Engineer: The target is an ArsR family transcriptional regulator from Hyphomicrobiales: MNFEEFSARDARLIMLKGLAREVDGALNETLLTALLRTFGHNRSRDYVRTQIRKLEELGAVTVTEAGSVLIASITRAGVDHVERRSVIEGVDRPSPGA

The starting nanobody, numbered sequentially along its chain, is: EVQLVESGGGLVKPGGSLRLSCAASGFTIFKSITAWFRQAPGKEREFVSAITVLGNIYYVDSVKGRFTISRDNAKNSLYLQMNSLRAEDTAVYYCAAFTTSPDESGRIDYWGQGTLVTVSS

Backbone model:
């Protein structure tokens, strides 16, 4: 696994964890971009859109388009991954804490 | 000012061990993605190992089981324990950090100046 794929898997985990904390399980691309920034992923909006689409492909989110803005909503599969009940390949695994 | 300073490189025989250190200043290492890279003569810089902000650890396959990355919050430092060294591990090893600008201006990539590891009989 190269560094860029390692980094992308980490970013996808952070996005799912952020979505899972939301009451409605959803965040738009602007909020996801800000979230990723706090975890060392200060990437372009296009990078974030690519990760949102990858999560959709993996079944971890559903995507709604509001004009040109993507809205990601976590699926049950995405929640199960965050809570360590199952594994989604292409997303980093949640750490048990040490 | 952000600085990363590597140490611990040197000459070692095949099968030997070295411990690399990277002292960070100007930022908190636990709030950054931190990594070791290496560059052998005539080759591109390649990824070796990393720790994410969340604490997940990755190794490239060629070093897995031989190298151990760690960090120490009290010393604000990143480490690479290298065991069972081989000639192909000969390279300049770089410490790197990937963090957020305090003023939201973009991702900041910080690199140390490197420490040379030579594995030779």
């Amino acid at each position: 696994m190269n560094f860029e794929e390692f980094s992308a898997r980490d970013a996808r985990l952070i996005m799912l964890k952020g979505l899972a904390r939301e009451v409605d399980g959803a965040l738009n691309e602007t909020l996801l971009t800000a979230l990723l920034r706090t975890f060392g992923h200060n990437r372009s909006r296009d990078y974030v859109r690519t990760q949102i689409r990858k999560l959709e492909e993996l079944g971890a989110v559903t995507v709604t388009e509001a004009g040109s803005v993507l809205i990601a909503s976590i699926t049950r599969a995405g929640v199960d991954h965050v809570e360590r009940r199952s594994v989604i390949e292409g997303v980093d695994r949640p750490s048990p804490g040490a | 000012e952000v600085q990363l300073v590597e140490s611990g490189g040197g000459l070692v025989k095949p099968g030997g061990s070295l411990r690399l250190s990277c002292a960070a200043s100007g930022f908190t290492i636990f709030k950054s993605i931190t990594a070791w890279f290496r560059q052998a003569p005539g080759k591109e810089r390649e990824f070796v190992s990393a720790i994410t902000v969340l604490g997940n650890i990755y190794y490239v396959d060629s070093v897995k089981g031989r190298f151990t990355i760690s960090r120490d919050n009290a010393k604000n430092s990143l480490y690479l324990q290298m065991n069972s060294l081989r000639a192909e591990d000969t390279a300049v090893y770089y410490c790197a950090a990937f963090t957020t600008s305090p003023d939201e201006s973009g991702r900041i990539d910080y690199w140390g100046q490197g420490t040379l590891v030579t594995v030779s009989s």

All structures and mutation effects here are computed predictions, not measurements.

What does E104P+S105G+I108L do in the first round?

Analyst: Predicted binding is stronger, so these CDR3 mutations carry forward. Leu108 rests against target Asn42, where Ile108 had no stable contact, while Pro104 and Gly105 make no lasting contact. Binder Arg107 also loses its proximity to target Arg43, possibly easing repulsion. No single mutation can take the credit.

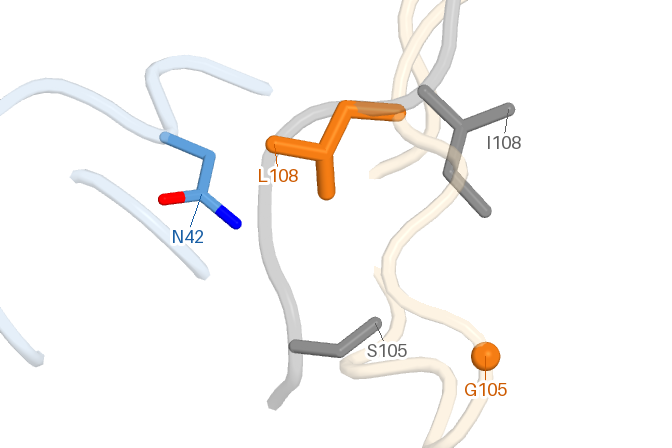
I108L and S105G with target Asn42, showing old side chains in gray, new ones in orange and the target in blue. The close-ups each come from a single predicted structure, whose polar contacts are dashed; the text counts only contacts that most of the models share.

Engineer: What about adding K31T+P102G+G106V?

Analyst: The calculation favors it, making this the best design so far. Previously unengaged, positions 102 and 106 now form backbone hydrogen bonds to target Arg37 and Asn42, respectively, as do binder Thr100 and Asp103. Thr31 only grazes target Gly40, and Leu108 loses its packing. CDR3 may be settling into a shape better suited to hydrogen bonding.

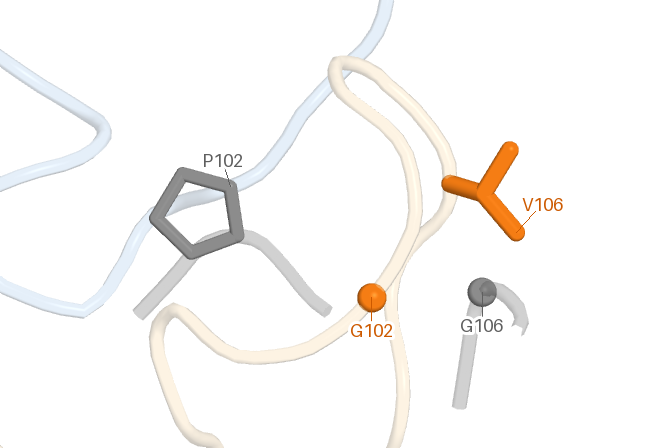
P102G and G106V, with the old binder laid onto the new pose.

Engineer: And L54H+T100N+G102S?

Analyst: Predicted binding is much weaker. Leu54 in CDR2 lay against target Leu13, Ile14, Lys17 and Phe39, but the more polar histidine keeps only Ile14 and Phe39. Positions 100 and 102 both lose their backbone hydrogen bonds to target Arg37, so either loop could be responsible.

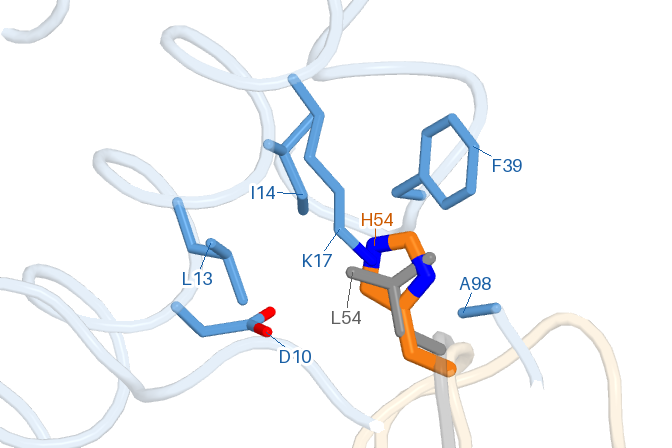
L54H with target Asp10, Leu13, Ile14, Lys17 and Phe39.

Engineer: How does V106I+R107S fare?

Analyst: The predicted effect is negative. In the best design so far, Arg107 is again near target Arg43, but it also forms a salt bridge with target Glu4 and a backbone hydrogen bond with Asn42. Serine keeps none of this, and Ile106 merely brushes Asn42. These losses probably outweigh any relief from repulsion.

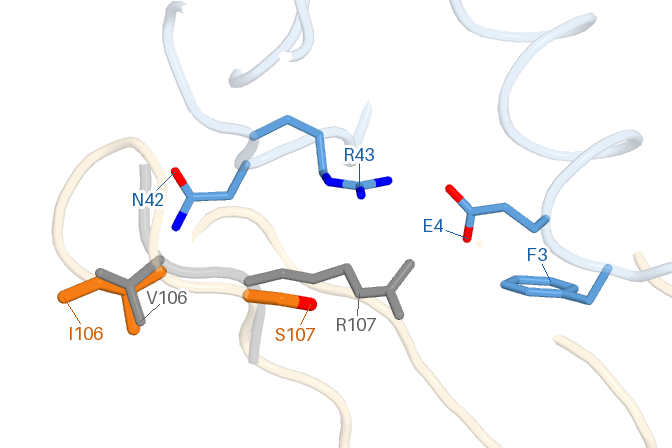
R107S and V106I with target Phe3, Glu4, Asn42 and Arg43.

Engineer: What happens with T52N+F98W+G105H?

Analyst: It is strongly disfavored, and no reliable pose emerges. Before, Thr52 touched target Phe6 and Asp10, Phe98 met Phe3, and Gly105 made a backbone hydrogen bond to Asn42. The larger replacements might crowd these sites, but there are no new contacts to confirm that.

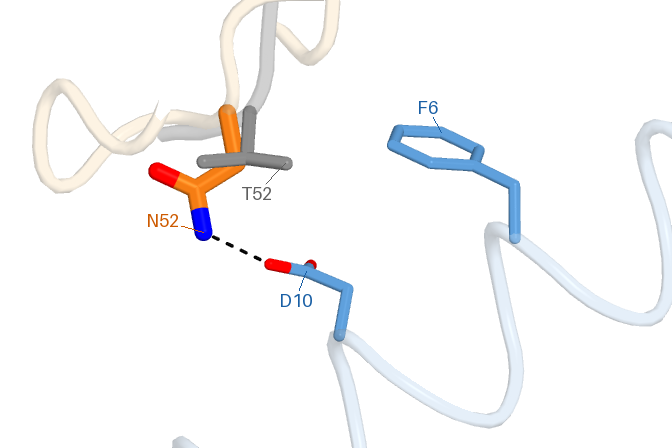
T52N with target Phe6 and Asp10.

Engineer: What about N56F+F98E?

Analyst: This is expected to be a much weaker binder. Asn56 hydrogen-bonded to target Asp92, Ser95 and the Arg93 backbone, whereas phenylalanine offers only packing against Leu13, Pro94 and Ser95. Glu98 gains a salt bridge to target Arg43 but gives up aromatic contact with Phe3. Together these seem poor trades.

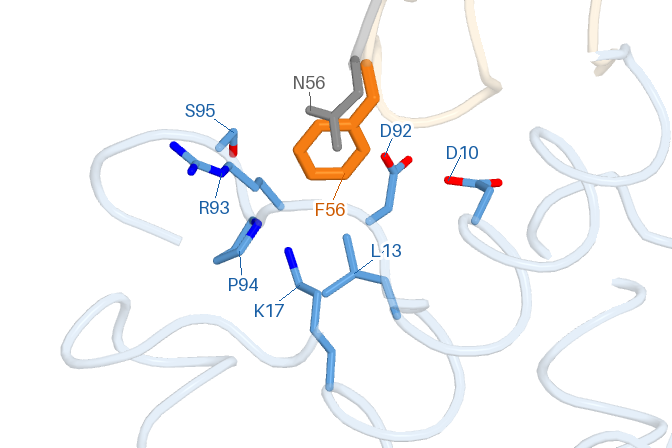
N56F with target Leu13, Asp92, Arg93, Pro94 and Ser95.

Engineer: And the round with F98Y+T100R+D103Q?

Analyst: The predicted effect is strongly negative. The original residues engaged target Phe3, Arg37, Thr38 and Asn42. An arginine at binder position 100 could repel target Arg37, but the variant cannot be placed with confidence, so this is conjecture.

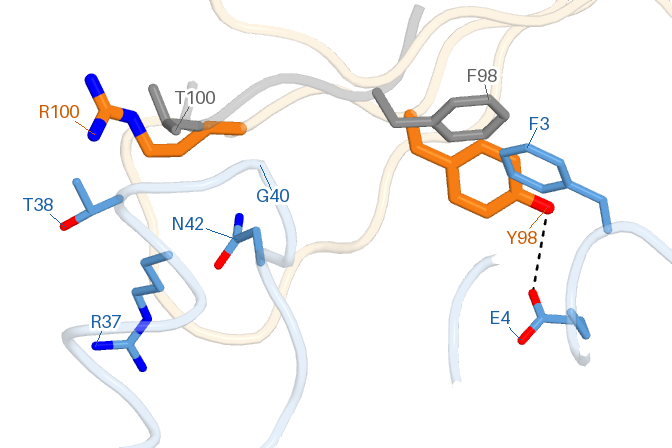
T100R and F98Y with target Phe3, Arg37, Thr38 and Asn42.

Engineer: What does L54E+G105K+R107Y give?

Analyst: Much weaker predicted binding, again without a dependable structure. It puts a charge where Leu54 met a largely hydrophobic patch, replaces a flexible glycine, and removes the arginine that paired with target Glu4. Any of these could contribute.

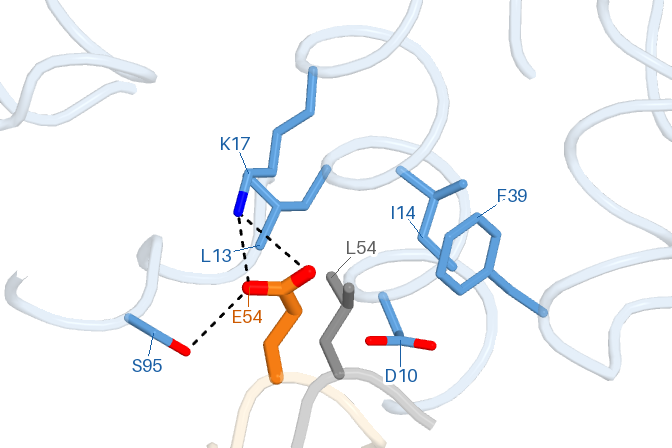
L54E with target Asp10, Leu13, Ile14, Lys17 and Phe39.

Engineer: How about I33M+L54D+F98L?

Analyst: The calculation strongly disfavors it, and the pose shifts. Asp54 forms a salt bridge with target Lys17 and hydrogen bonds with Ser95, but leaves Ile14 and Phe39 and approaches the like-charged Asp10. Met33 exchanges target Gly40 and His41 for Phe6 and Asp10, while Leu98 loses Phe3. The new contacts apparently cannot replace the original fit.

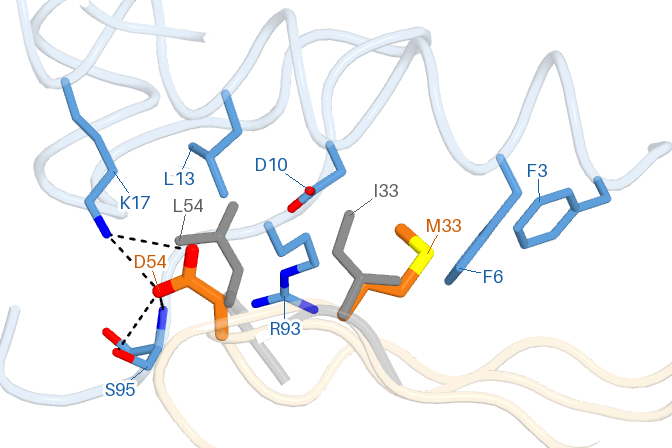
L54D and I33M with target Phe3, Phe6, Asp10, Lys17 and Ser95, the old binder laid onto the new pose.

Engineer: And T31Y+L54T?

Analyst: Predicted binding is far weaker, with no trustworthy pose to explain it. Threonine may be too small and polar for the patch Leu54 covered, or tyrosine too bulky where Thr31 skimmed target Gly40.

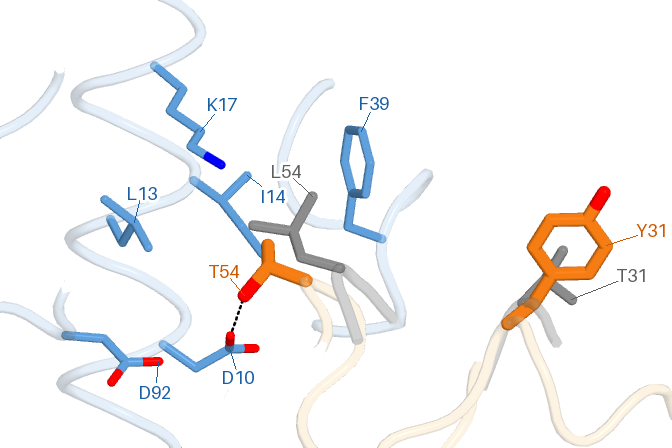
L54T and T31Y with target Leu13, Ile14, Lys17 and Phe39.

Engineer: What comes of N56Y+P104Q+V106T?

Analyst: It is expected to bind much more weakly. Tyr56 lies against target Leu13, Pro94 and Ser95 and bonds to the Ser95 backbone, but lacks asparagine's bonds to Asp92 and Arg93. Gln104 and Thr106 make no stable contact, and CDR3 loses backbone hydrogen bonds to target Arg37 and Asn42. Pro104 may have helped hold that loop in shape.

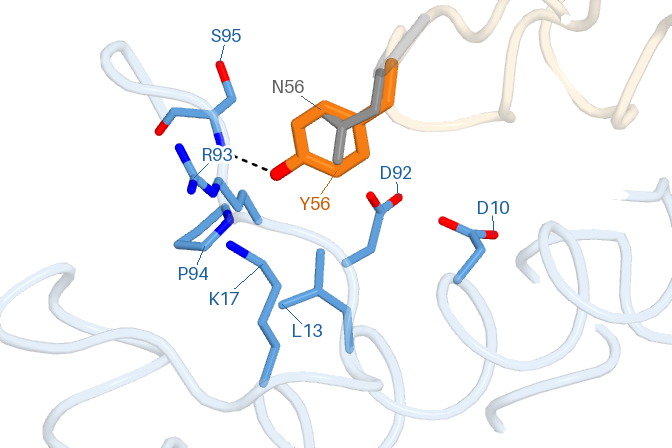
N56Y with target Leu13, Asp92, Arg93, Pro94 and Ser95.

Engineer: What about P104T+R107G?

Analyst: The predicted effect is large and negative. Gly107 retains none of arginine's contacts with target Glu4, Asn42 and Arg43, and Thr104 loses proline's light touch on Arg37 and Asn42. Binder Thr100 and Gly102 also lose their bonds to target Arg37, suggesting that the disturbance spreads along the loop.

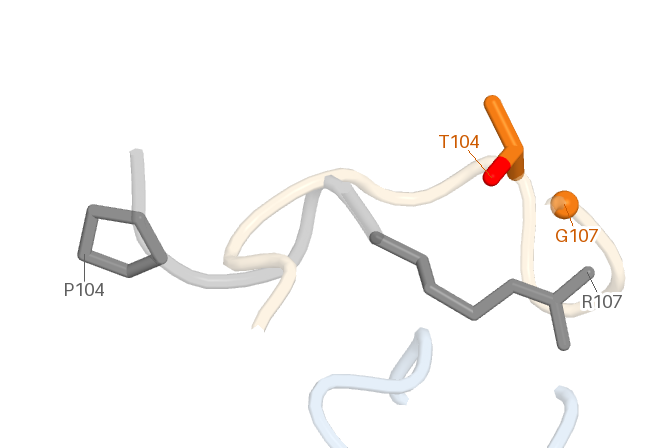
R107G and P104T, with the old binder laid onto the new pose.

Engineer: How does F30S+L54I fare?

Analyst: Predicted binding is stronger, and it becomes the best design so far. Ile54 stays on target Ile14 and Phe39 but loses Leu13 and Lys17, while position 30 has no stable contact before or after. Binder Thr100 gains packing against target Gly40 and Asn42, as binder Ile33 leaves Gly40. Isoleucine preserves the hydrophobic character, but the contacts do not clearly explain the gain or which mutation provides it.

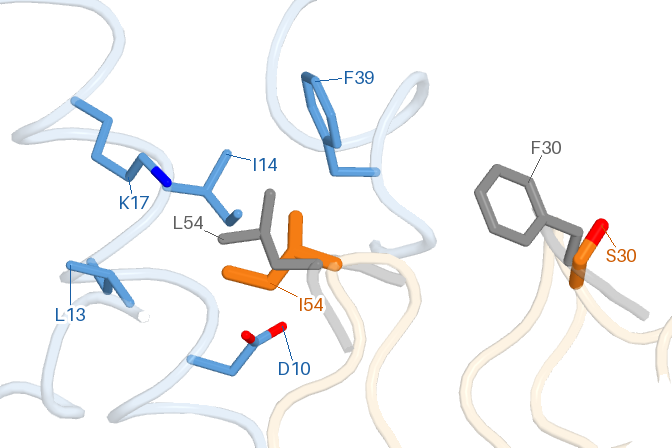
L54I and F30S with target Leu13, Ile14, Lys17 and Phe39.

Engineer: And Y58P+G105A+R107L on that design?

Analyst: It is strongly disfavored. Pro58 still touches target Phe6 but loses tyrosine's packing and hydrogen bond with Met1. Leu107 keeps contact with target Arg43 but cannot form the Glu4 salt bridge, and positions 105 and 107 both lose their bonds to Asn42. The remaining packing seems insufficient to compensate.

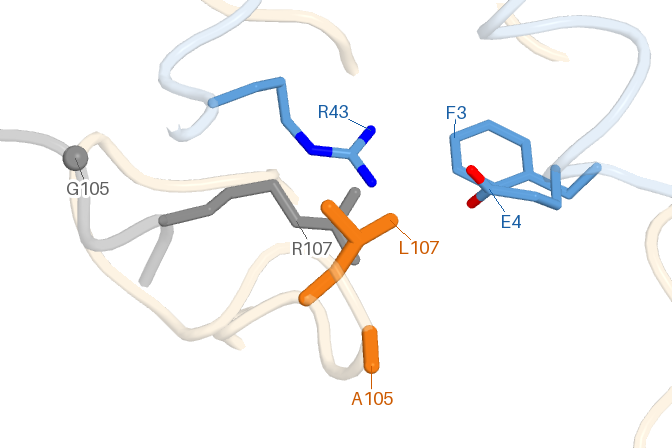
R107L and G105A with target Phe3, Glu4 and Arg43, the old binder laid onto the new pose.

Engineer: What does N56S+F98E+S101R do?

Analyst: Predicted binding is much weaker. Ser56 hydrogen-bonds to target Asp10 and Asp92, losing Arg93 and Ser95. Glu98 again trades target Phe3 for a salt bridge with Arg43. Arg101 finds no steady partner, and CDR3 sheds backbone bonds to target Arg37 and Asn42, which probably adds to the cost.

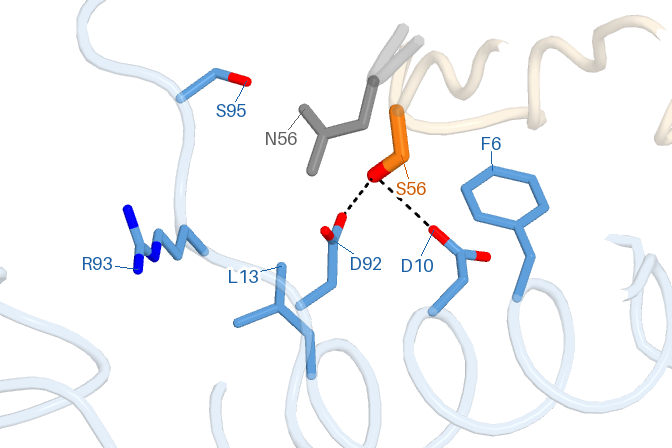
N56S with target Phe6, Asp10, Asp92, Arg93 and Ser95.

Engineer: And I29V+F98E+T100A?

Analyst: The calculation strongly disfavors it. Position 29 has no stable contact either way. Glu98 only grazes target Phe3 and the Gly40 to Arg43 stretch, this time without a salt bridge, and Ala100 loses threonine's packing and its backbone bond to target Arg37. Both changes plausibly loosen CDR3's fit.

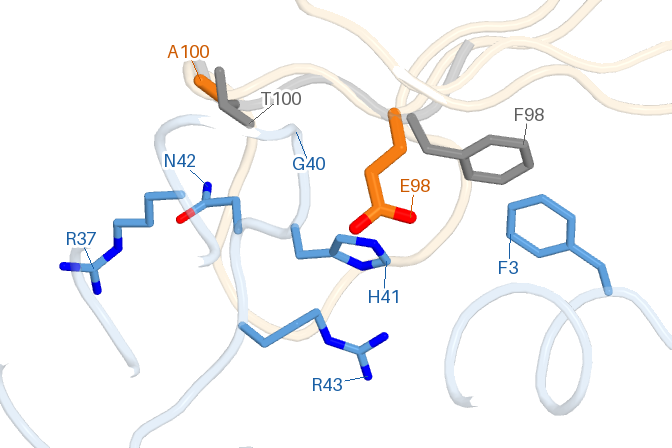
T100A and F98E with target Phe3, Arg37, Gly40, Asn42 and Arg43.

Engineer: Which design is best overall?

Analyst: The one carrying F30S+K31T+L54I+P102G+E104P+S105G+G106V+I108L. It has a confidently modelled interface and is expected to be a much stronger binder than the start: EVQLVESGGGLVKPGGSLRLSCAASGFTISTSITAWFRQAPGKEREFVSAITVIGNIYYVDSVKGRFTISRDNAKNSLYLQMNSLRAEDTAVYYCAAFTTSGDPGVRLDYWGQGTLVTVSS

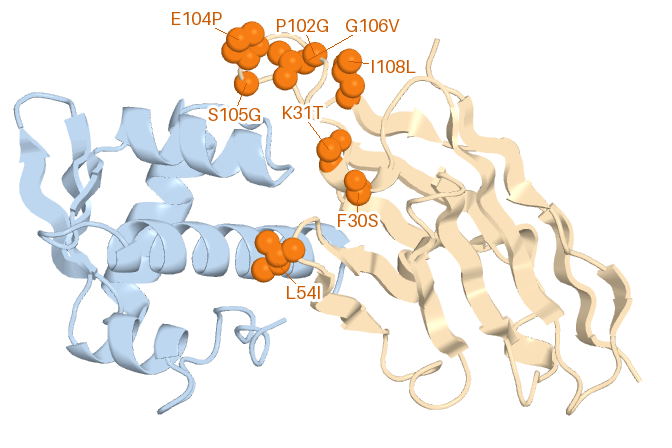
The final complex, with the target pale blue, the binder pale orange and side chains that differ from the start as orange spheres.

Engineer: So what does this target want from a binder?

Analyst: The predictions favor hydrophobic and aromatic cover for target Phe3 and Phe6, supplied by binder Ile33, Phe37, Phe47, Ala50, Tyr58 and Phe98, with Thr52 alongside. In CDR2, they favor aliphatic side chains at 53 and 54 against the target's Ile14 and Phe39 patch, and asparagine at 56 to hydrogen-bond with target Asp92, Arg93 and Ser95. The favored CDR3, with Thr100, Pro104 and glycines at 102 and 105, makes backbone hydrogen bonds to target Arg37 and Asn42, while its Arg107 pairs with target Glu4.

Because mutations always came in groups, individual preferences are inferences. Still, the predictions argue against polar or charged residues at 54, aromatic rings at 56, and replacing Phe98, Thr100 or Arg107. New salt bridges gained at the expense of hydrophobic packing appear only in disfavored designs.